The target was the multifunctional methyltransferase subunit Trm112 from Verticillium: MKILSLNFLTCAVKACKSSTASYPLHPKDAELVQDEIELNEQMLLNVLPRLDWTALRTNATELGFPELPAEAPTAEALQSDEKTLKDLHHLLMETQILEGKLVCGNCGHEYAIREGIANFLLPSHLV

The starting binder was an antibody Fv: VH: EVQLVQSGAEVKKPGSSVKVSCKASGGNILLYLNSWVRQAPGQGLEWMGGIIPLFDYTNYAQKFQGRVTITADESTSTAYMELSSLRSEDTAVYYCARLNVLIDSEWSWGQGTLVTVSS VL: NFMLTQPHSVSESPGKTVTISCTRSSGSITSGPLYWYQQRPGSAPTTVIYRFNKRPSGVPDRFSGSIDSSSNSASLTISGLKTEDEADYYCQSLDTRIVYLVFGGGTKLTVL

Predicted structure:
Amino acid sequence: MKILSLNFLTCAVKACKSSTASYPLHPKDAELVQDEIELNEQMLLNVLPRLDWTALRTNATELGFPELPAEAPTAEALQSDEKTLKDLHHLLMETQILEGKLVCGNCGHEYAIREGIANFLLPSHLV
Amino acid sequence: EVQLVQSGAEVKKPGSSVKVSCKASGGNILLYLNSWVRQAPGQGLEWMGGIIPLFDYTNYAQKFQGRVTITADESTSTAYMELSSLRSEDTAVYYCARLNVLIDSEWSWGQGTLVTVSS
Amino acid sequence: NFMLTQPHSVSESPGKTVTISCTRSSGSITSGPLYWYQQRPGSAPTTVIYRFNKRPSGVPDRFSGSIDSSSNSASLTISGLKTEDEADYYCQSLDTRIVYLVFGGGTKLTVL
């Protein structure tokens, strides 16, 4: 599961949909893999305004990355600074959680990740 | 659990174009592979193309390259498929199908849209 | 690039077990996720198996999927056959790198 994907996931438990603590989900016992992926500047530019940067900073710190800047990079920074573009690409696209769990900060439910795939199946009474 | 509702059946003349819509009752279209599949009478399922709006990525089957255009409207959660230069062989039921690209999930299918091309 | 080959038809009696094969012509059957669909006459397809062997909610556990790497194939197995299982069945592979779908030719299941 790419780190990009984590930024768009929230707890699937019905009771958690009204809680701010249900997002972001928090990785636990995470095994990371890093794969080289062809950089696509336009794809990152398209995604940039859709990111929750605060949530990304939280998850990056939890996963052992150096502290991200308090502010998201601007579109200009991505277009003019090769290092910023490459660093964002490496984090979002080239870093994956292979094994581990995603934990809801509100209800504590654990979503298993196996072979890079997060399992969001719930018992019917929690949906 | 997203329901996909497609636009109604159409009757078209050869050489014209058709645009079929596929609206989701919920979920964020951004996070889906929105795919189009057709089925001619008595035939199997044939993939036409798909779009992932999150990546602004579109791909088409070689057979339809140059005749098909697939788009998405995030504000209405609606995907579109437009097929131009229609022929009698394009008479088929056209399905939209949607896969969440972020989680382990199943494909959701629309109800199908009959497009009849006749002179 | 590759084809998925299914038998054109299969038949079996109620209560028995049937297996429908899906053979990939080139590259590994496991190179991308594989799905199985049921289609009844006049209806849209519905997913009965996703990612080789997983069942959607509401699909009976008598439906199962498997892989045979030696024959480069996937299989849909339906045990305890019911007359309501009479339908067309399609396998489909997804290439996740370039977003490309390949369908098998379909298999007509008759329950006699």
């Amino acid at each position: 599961m790419k780190i990009l994907s984590l930024n768009f996931l929230t707890c699937a438990v019905k009771a958690c949909k009204s809680s701010t603590a249900s997002y972001p989900l928090h990785p636990k016992d995470a095994e990371l893999v890093q794969d080289e992926i062809e950089l696509n500047e336009q794809m990152l530019l398209n995604v940039l305004p859709r990111l929750d940067w605060t949530a990304l900073r939280t998850n990056a710190t939890e996963l052992g990355f150096p502290e991200l800047p308090a502010e998201a990079p601007t579109a200009e920074a991505l277009q003019s600074d090769e290092k910023t573009l490459k660093d964002l690409h490496h984090l979002l696209m080239e870093t994956q959680i292979l094994e581990g769990k995603l934990v809801c900060g509100n209800c504590g439910h654990e979503y298993a990740i196996r072979e890079g795939i997060a399992n969001f199946l719930l018992p019917s009474h929690l949906v | 659990e997203v329901q996909l509702v497609q636009s109604g059946a159409e009757v078209k003349k050869p050489g014209s174009s058709v645009k079929v819509s596929c609206k989701a009752s919920g979920g964020n279209i951004l996070l889906y592979l929105n795919s189009w599949v057709r089925q001619a009478p008595g035939q199997g399922l044939e993939w036409m193309g798909g779009i992932i709006p999150l990546f602004d990525y579109t791909n088409y089957a070689q057979k339809f390259q140059g005749r098909v255009t697939i788009t998405a409207d995030e504000s209405t959660s609606t995907a579109y498929m437009e097929l131009s230069s229609l022929r009698s062989e394009d008479t088929a039921v056209y399905y939209c199908a949607r896969l969440n690209v972020l989680i382990d999930s199943e494909w959701s299918w629309g109800q199908g849209t009959l497009v009849t091309v006749s002179s | 690039n590759f084809m998925l080959t299914q038998p054109h038809s299969v038949s079996e009696s109620p209560g028995k077990t049937v297996t429908i094969s899906c053979t990939r012509s080139s590259g590994s059957i496991t190179s991308g996720p594989l799905y199985w669909y049921q289609q009844r006459p006049g209806s849209a397809p519905t997913t009965v198996i996703y990612r080789f062997n997983k069942r959607p909610s509401g699909v009976p556990d008598r439906f199962s999927g498997s892989i045979d790497s030696s024959s480069n194939s996937a299989s849909l197995t339906i045990s305890g056959l019911k007359t309501e299982d009479e339908a067309d069945y399609y396998c489909q592979s997804l290439d996740t790198r370039i977003v490309y779908l390949v369908f098998g030719g379909g298999t007509k299941l008759t329950v006699l």

Every structure and effect described here came from a computational prediction of the interface, not from measurement. Numbering is sequential along each chain; binder residues are marked VH or VL, and unmarked residues belong to the target.

The site was largely helical and hydrophobic. In CDR-H2, VH Leu54 rested on Phe8 and Val47, and VH Phe55 on Leu4, Met43 and Met93. In CDR-H1, VH Leu30 met Arg50 and VH Leu31 met Phe8. CDR-H3 placed VH Leu102 against Ser5 and Phe8, and VH Asp104 against Ile117, while framework VH Glu74 formed a salt bridge with Arg50. Each candidate was built on the best design so far, called the template.

The first candidate carried VH L31V + VH D104P, replacing the leucine on Phe8 and the aspartate on Ile117. With these changes, the predicted association seemed to improve, and the candidate became the template. VH Val31 still met Phe8, and VH Pro104 had no stable partner. Nearby, VH Leu30 gained Phe8, VH Leu54 gained Arg50 and VH Phe55 gained Val47. Proline may have stiffened CDR-H3 while removing a charge from a hydrophobic surface, although either change could have been responsible.

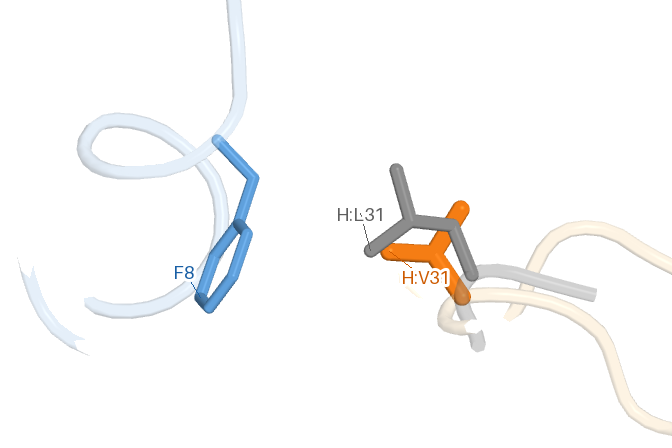
VH L31V beside Phe8, with the old side chain gray, the new one orange and the target blue. Dashes in these pictures mark polar contacts in a single prediction; the text goes by what most predictions agree on, which may be fewer bonds.

VH I103T + VL R51T altered an isoleucine lying on Leu9 and Phe120 and an arginine grazing Ile117. Computationally, this binder bound unfavorably compared with the template. The pose shifted, VH Thr103 kept only Leu9, and VL Thr51 made no lasting contact. A smaller, more polar threonine probably covered this hydrophobic patch less well.

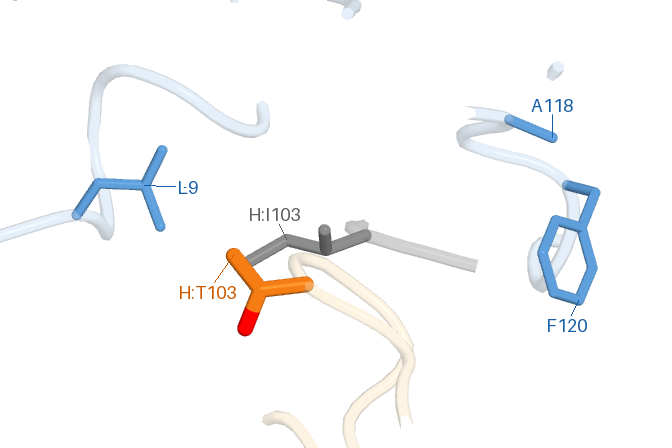
VH I103T with Leu9, Ala118 and Phe120.

Modeled next was VH L54V + VH I103L, where the leucine had touched Phe8, Val47 and Arg50, and the isoleucine Leu9 and Phe120. The pair appeared to impair predicted binding severely. No reliable pose emerged, so contacts could not explain why such conservative changes cost so much.

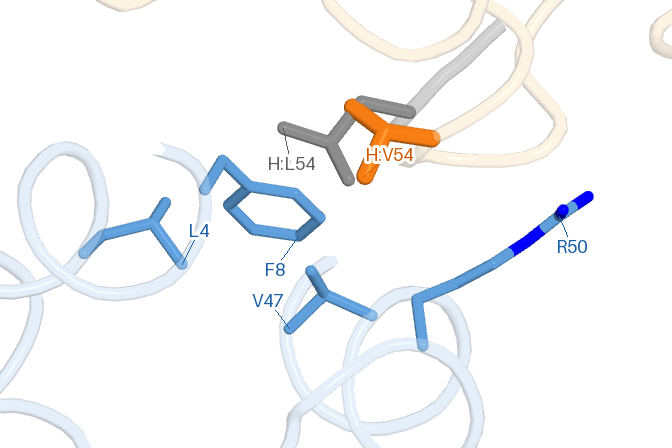
VH L54V with Leu4, Phe8, Val47 and Arg50.

In VH F55Q + VH I103W, the outgoing phenylalanine had covered Leu4, Met43 and Val47 and made a backbone hydrogen bond to Asn46, while the isoleucine had covered Leu9 and Phe120. The prediction marked this variant as strongly affinity-lowering, and its placement was uncertain. Glutamine may have been too polar for its patch, or tryptophan too bulky.

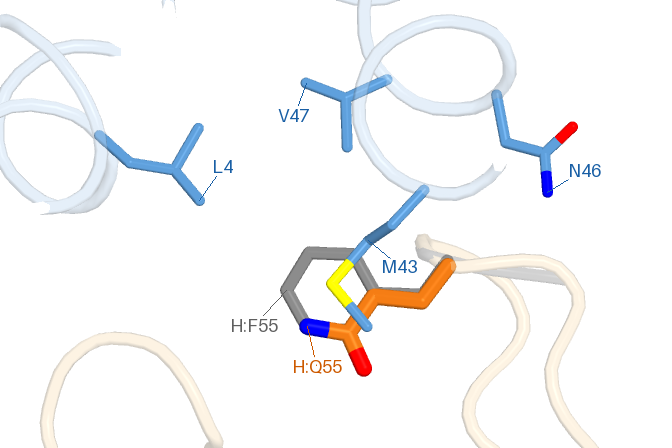
VH F55Q, laid onto the template's pose, with Leu4, Met43, Asn46 and Val47.

VH V101I + VL T96S changed residues in CDR-H3 and CDR-L3 that had no regular contact with the target. The computed verdict was beneficial, and both were carried forward. VH Ile101 brushed Ser5 and VH Leu102 gained Leu9, though it gave up Leu4 and a backbone hydrogen bond to Ser5. VH Leu30 also lost Phe8. CDR-H3 may have settled differently, but this mixed exchange did not clearly explain the gain.

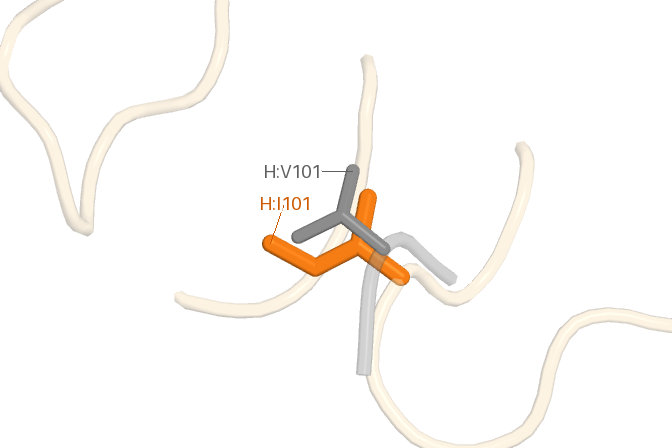
VH V101I, with no target residue near enough to be drawn.

The next candidate, VH V31I + VH D56E, enlarged the valine on Phe8 and the aspartate on Asn46 by one carbon each. With these changes, the modeled association seemed to deteriorate sharply. Both new residues kept the same partners, but VH Leu102 lost Leu9. The extra bulk may have nudged the binder, although the contacts accounted poorly for so large a drop.

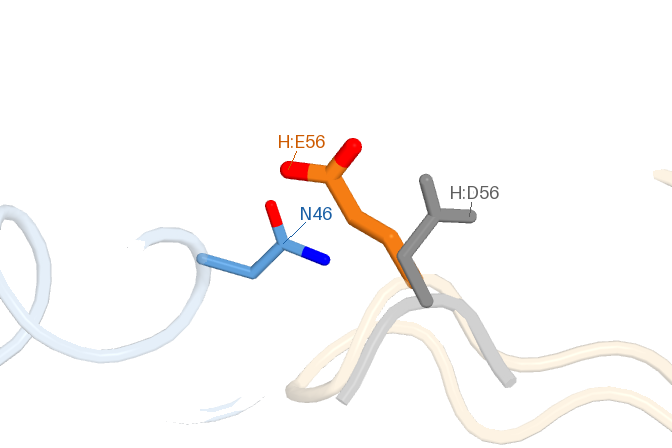
VH D56E beside Asn46.

VH V31Y + VL K54N replaced that same valine on Phe8, together with a CDR-L2 lysine that had no persistent partner. Computationally, the binder bound favorably compared with the template and took its place. VH Tyr31 lay against Phe8, and VL Asn54 remained unengaged. Contact between two aromatic rings was a plausible reason, but the tyrosine was never tested alone.

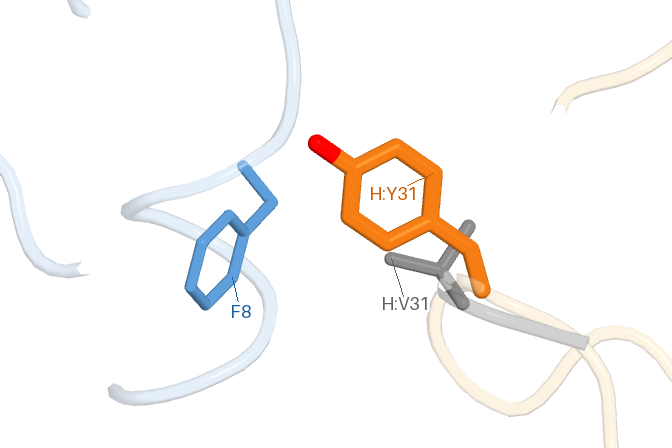
VH V31Y beside Phe8.

VH L54I + VH Y57W was then modeled, exchanging the leucine on Phe8 and Val47 and the tyrosine on Met43. It appeared to impair predicted binding greatly. VH Ile54 kept Phe8 and made a backbone hydrogen bond to Arg50 but lost Val47, while VH Trp57 stayed on Met43. Isoleucine branches closer to the backbone than leucine, so its shape may have fitted less well despite the equal size.

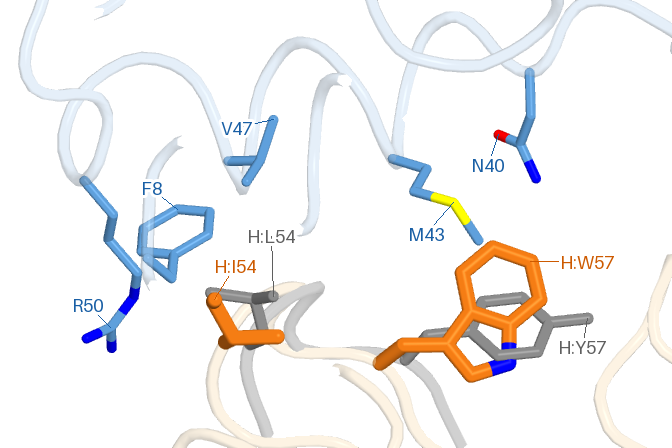
VH L54I + VH Y57W with Phe8, Asn40, Met43, Val47 and Arg50.

VH L102M + VL R97M replaced a leucine spanning Ser5, Phe8 and Leu9 and an arginine just reaching Glu38 and Met43. The variant was predicted to be affinity-lowering. VH Met102 held Ser5 and Phe8 but not Leu9, and VL Met97 found Ile37 and Met93. Those new contacts apparently did not offset the loss of leucine's branched shape or of the arginine's charge.

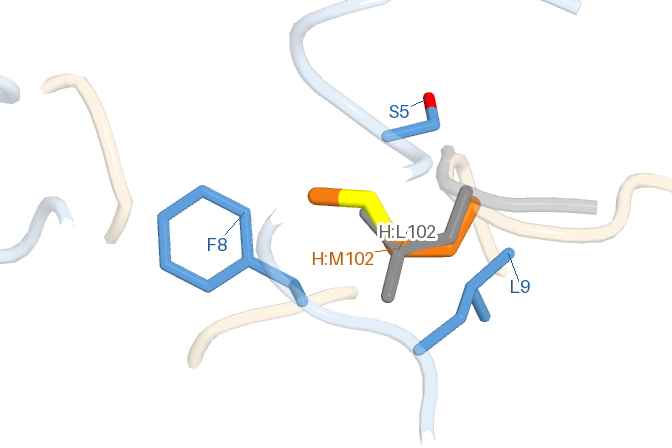
VH L102M with Ser5, Phe8 and Leu9.

VH F55E + VL R51L exchanged the ring on Leu4, Met43 and Val47 and the arginine that by now rested on Ile117. The computed verdict was highly detrimental. The binder adopted a different pose, in which VH Glu55 touched Met1 and hydrogen-bonded to Ser5 and the backbone of Lys2, while VL Leu51 had no stable contact. Burying a carboxylate among hydrophobic groups is costly, which may have driven the move.

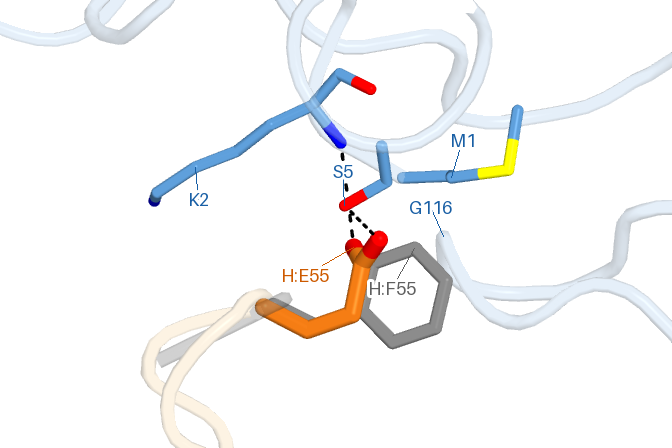
VH F55E with Met1, Lys2, Ser5 and Gly116, the template laid onto the new pose.

VH F55M + VH L102Y changed the same phenylalanine along with the leucine on Ser5, Phe8 and Leu9. With this pair, the predicted association seemed to deteriorate markedly, and the binder could not be placed with confidence. Flexible methionine may have been a poor substitute for a flat ring, or tyrosine may have crowded its neighbors.

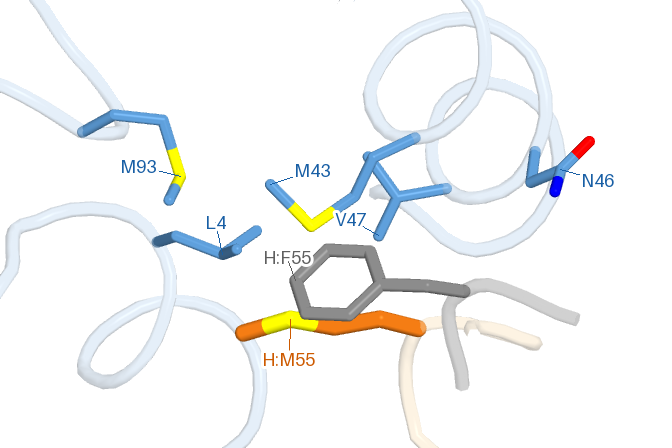
VH F55M with Leu4, Met43, Asn46, Val47 and Met93.

VH Y31S + VH P53W replaced the tyrosine on Phe8 and a proline in light contact with Arg50. Computationally, this binder bound far less favorably than the template. VH Ser31 no longer held Phe8, and VH Trp53 only skimmed Arg50 despite its size. Uncovering Phe8 probably hurt, and removing proline may also have loosened CDR-H2.

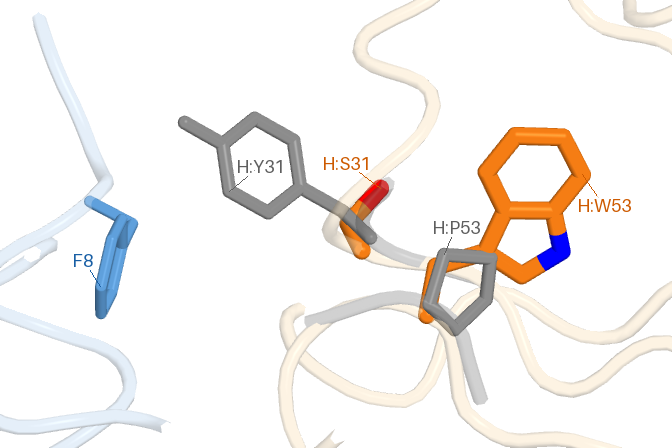
VH Y31S + VH P53W with Phe8.

The following model carried VH L54F + VL R97Y, at the leucine on Phe8 and Val47 and the arginine at the edge of Glu38 and Met43. It appeared to weaken predicted binding substantially. In a shifted pose, VH Phe54 met Phe8 and Arg50, with a backbone hydrogen bond to the latter. VL Tyr97 reached Lys2, Leu4, Met43 and Met93 and hydrogen-bonded to Ser5, as VH Tyr57 did to Asn40. However, VH Tyr31 left Phe8, and Arg50 lost both VH Leu30 and its salt bridge with VH Glu74. The new contacts were probably worth less than those they displaced.

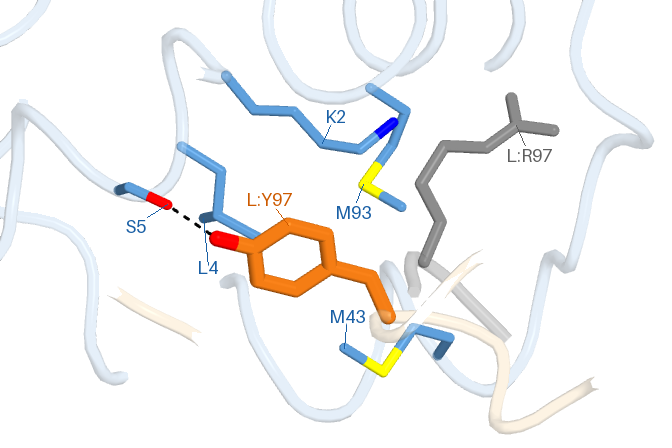
VL R97Y with Lys2, Leu4, Ser5, Met43 and Met93, the template laid onto the new pose.

VH F55Y + VH L102W enlarged both the phenylalanine on Leu4, Met43 and Val47 and the leucine on Ser5, Phe8 and Leu9. The calculation classed the variant as strongly affinity-lowering and gave no trustworthy pose. There may have been no room for the added hydroxyl, the indole ring or both.

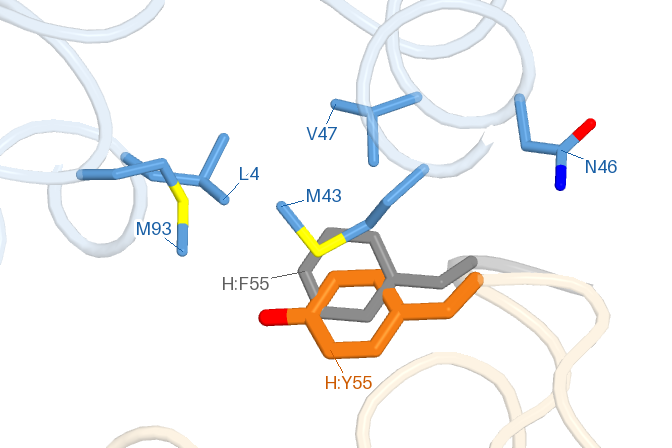
VH F55Y with Leu4, Met43, Asn46, Val47 and Met93.

VH L54F + VH L102H changed two leucines that shared Phe8, the first also touching Val47 and the second Ser5 and Leu9. The predicted verdict was severely detrimental. VH Phe54 contacted Leu4, Phe8, Val47 and Arg50, with a backbone hydrogen bond to Arg50. VH His102 kept Ser5 and Phe8 and hydrogen-bonded to Ser5, but lost Leu9. A polar bond may have been poor compensation for hydrophobic packing, and the phenylalanine may have been oversized.

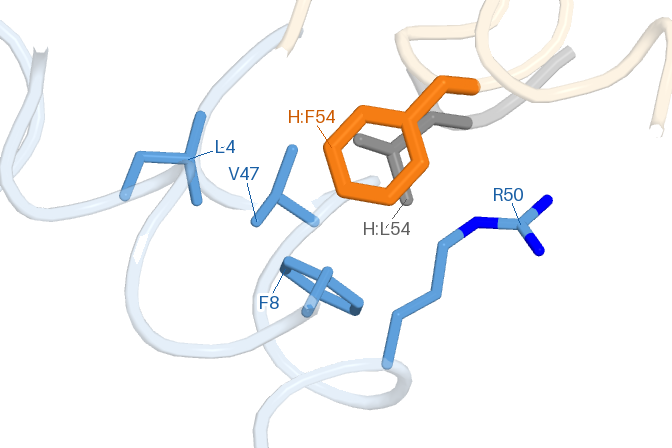
VH L54F with Leu4, Phe8, Val47 and Arg50.

VH Y31I + VH D56R replaced the tyrosine on Phe8 and the aspartate on Asn46. With these changes, the computed association seemed to worsen greatly. Both contacts persisted, but VH Arg56 brought a positive charge close to Arg50, and VH Tyr57 lost Met43. Repulsion was a plausible contributor. Yet both candidates that altered VH Asp56 also carried VH Ile31, so the two effects could not be separated.

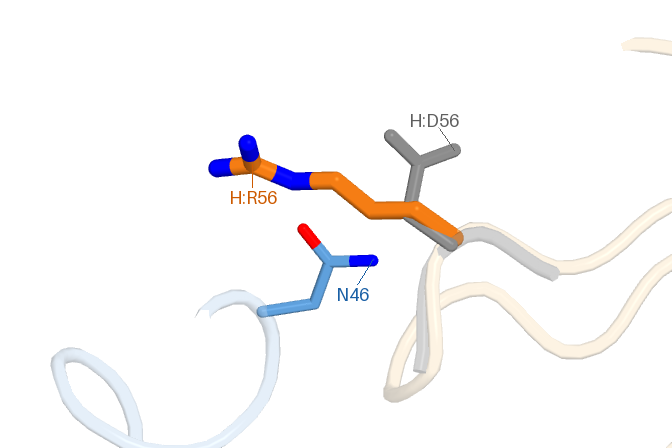
VH D56R beside Asn46.

Also modeled was VH Y31H + VH L54Y, where both old residues had touched Phe8 and the leucine had reached Val47 too. The pair appeared to impair predicted binding heavily. With no dependable pose to inspect, one could only suspect that more polar rings suited the surroundings of Phe8 poorly.

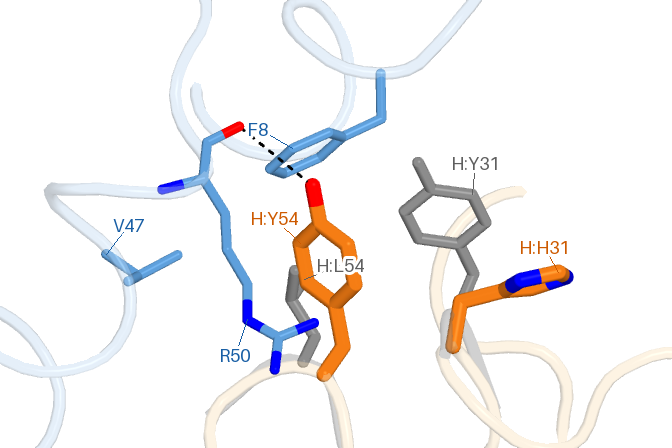
VH Y31H + VH L54Y with Phe8, Val47 and Arg50.

The best design was therefore the template established by the seventh candidate. It differed from the start by VH L31Y + VH V101I + VH D104P + VL K54N + VL T96S, had a confidently modeled interface, and was predicted to bind far better than the starting Fv.

Its sequence was: VH: EVQLVQSGAEVKKPGSSVKVSCKASGGNILYYLNSWVRQAPGQGLEWMGGIIPLFDYTNYAQKFQGRVTITADESTSTAYMELSSLRSEDTAVYYCARLNILIPSEWSWGQGTLVTVSS VL: NFMLTQPHSVSESPGKTVTISCTRSSGSITSGPLYWYQQRPGSAPTTVIYRFNNRPSGVPDRFSGSIDSSSNSASLTISGLKTEDEADYYCQSLDSRIVYLVFGGGTKLTVL

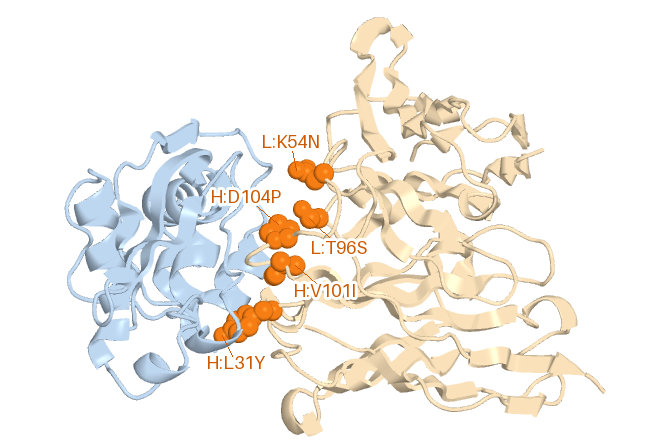
The whole final complex, with the target pale blue, the binder pale orange and side chains that differ from the start as orange spheres.

The predictions favored a hydrophobic interface carried mainly by VH. Around Phe8 they preferred an aromatic VH Tyr31 and two branched aliphatic residues, VH Leu54 extending to Val47 and VH Leu102 to Ser5 and Leu9. They kept the nonpolar ring of VH Phe55 on Leu4, Met43 and Val47, and VH Ile103 on Leu9 and Phe120. At the rim, VH Leu30 and acidic VH Glu74 held Arg50, VH Asp56 met Asn46, VH Tyr57 met Met43 and VL Arg51 met Ile117.

Because changes came in pairs, these preferences remained inferences. Still, every candidate that altered VH Leu54, VH Phe55, VH Leu102 or VH Ile103 was predicted to bind worse, even when the change was conservative. The predictions argued against added bulk or polarity at those positions, positive charge beside Arg50, and new contacts gained by displacing the pose. They favored leaving that core intact and adjusting its neighbors, such as VH positions 31, 101 and 104.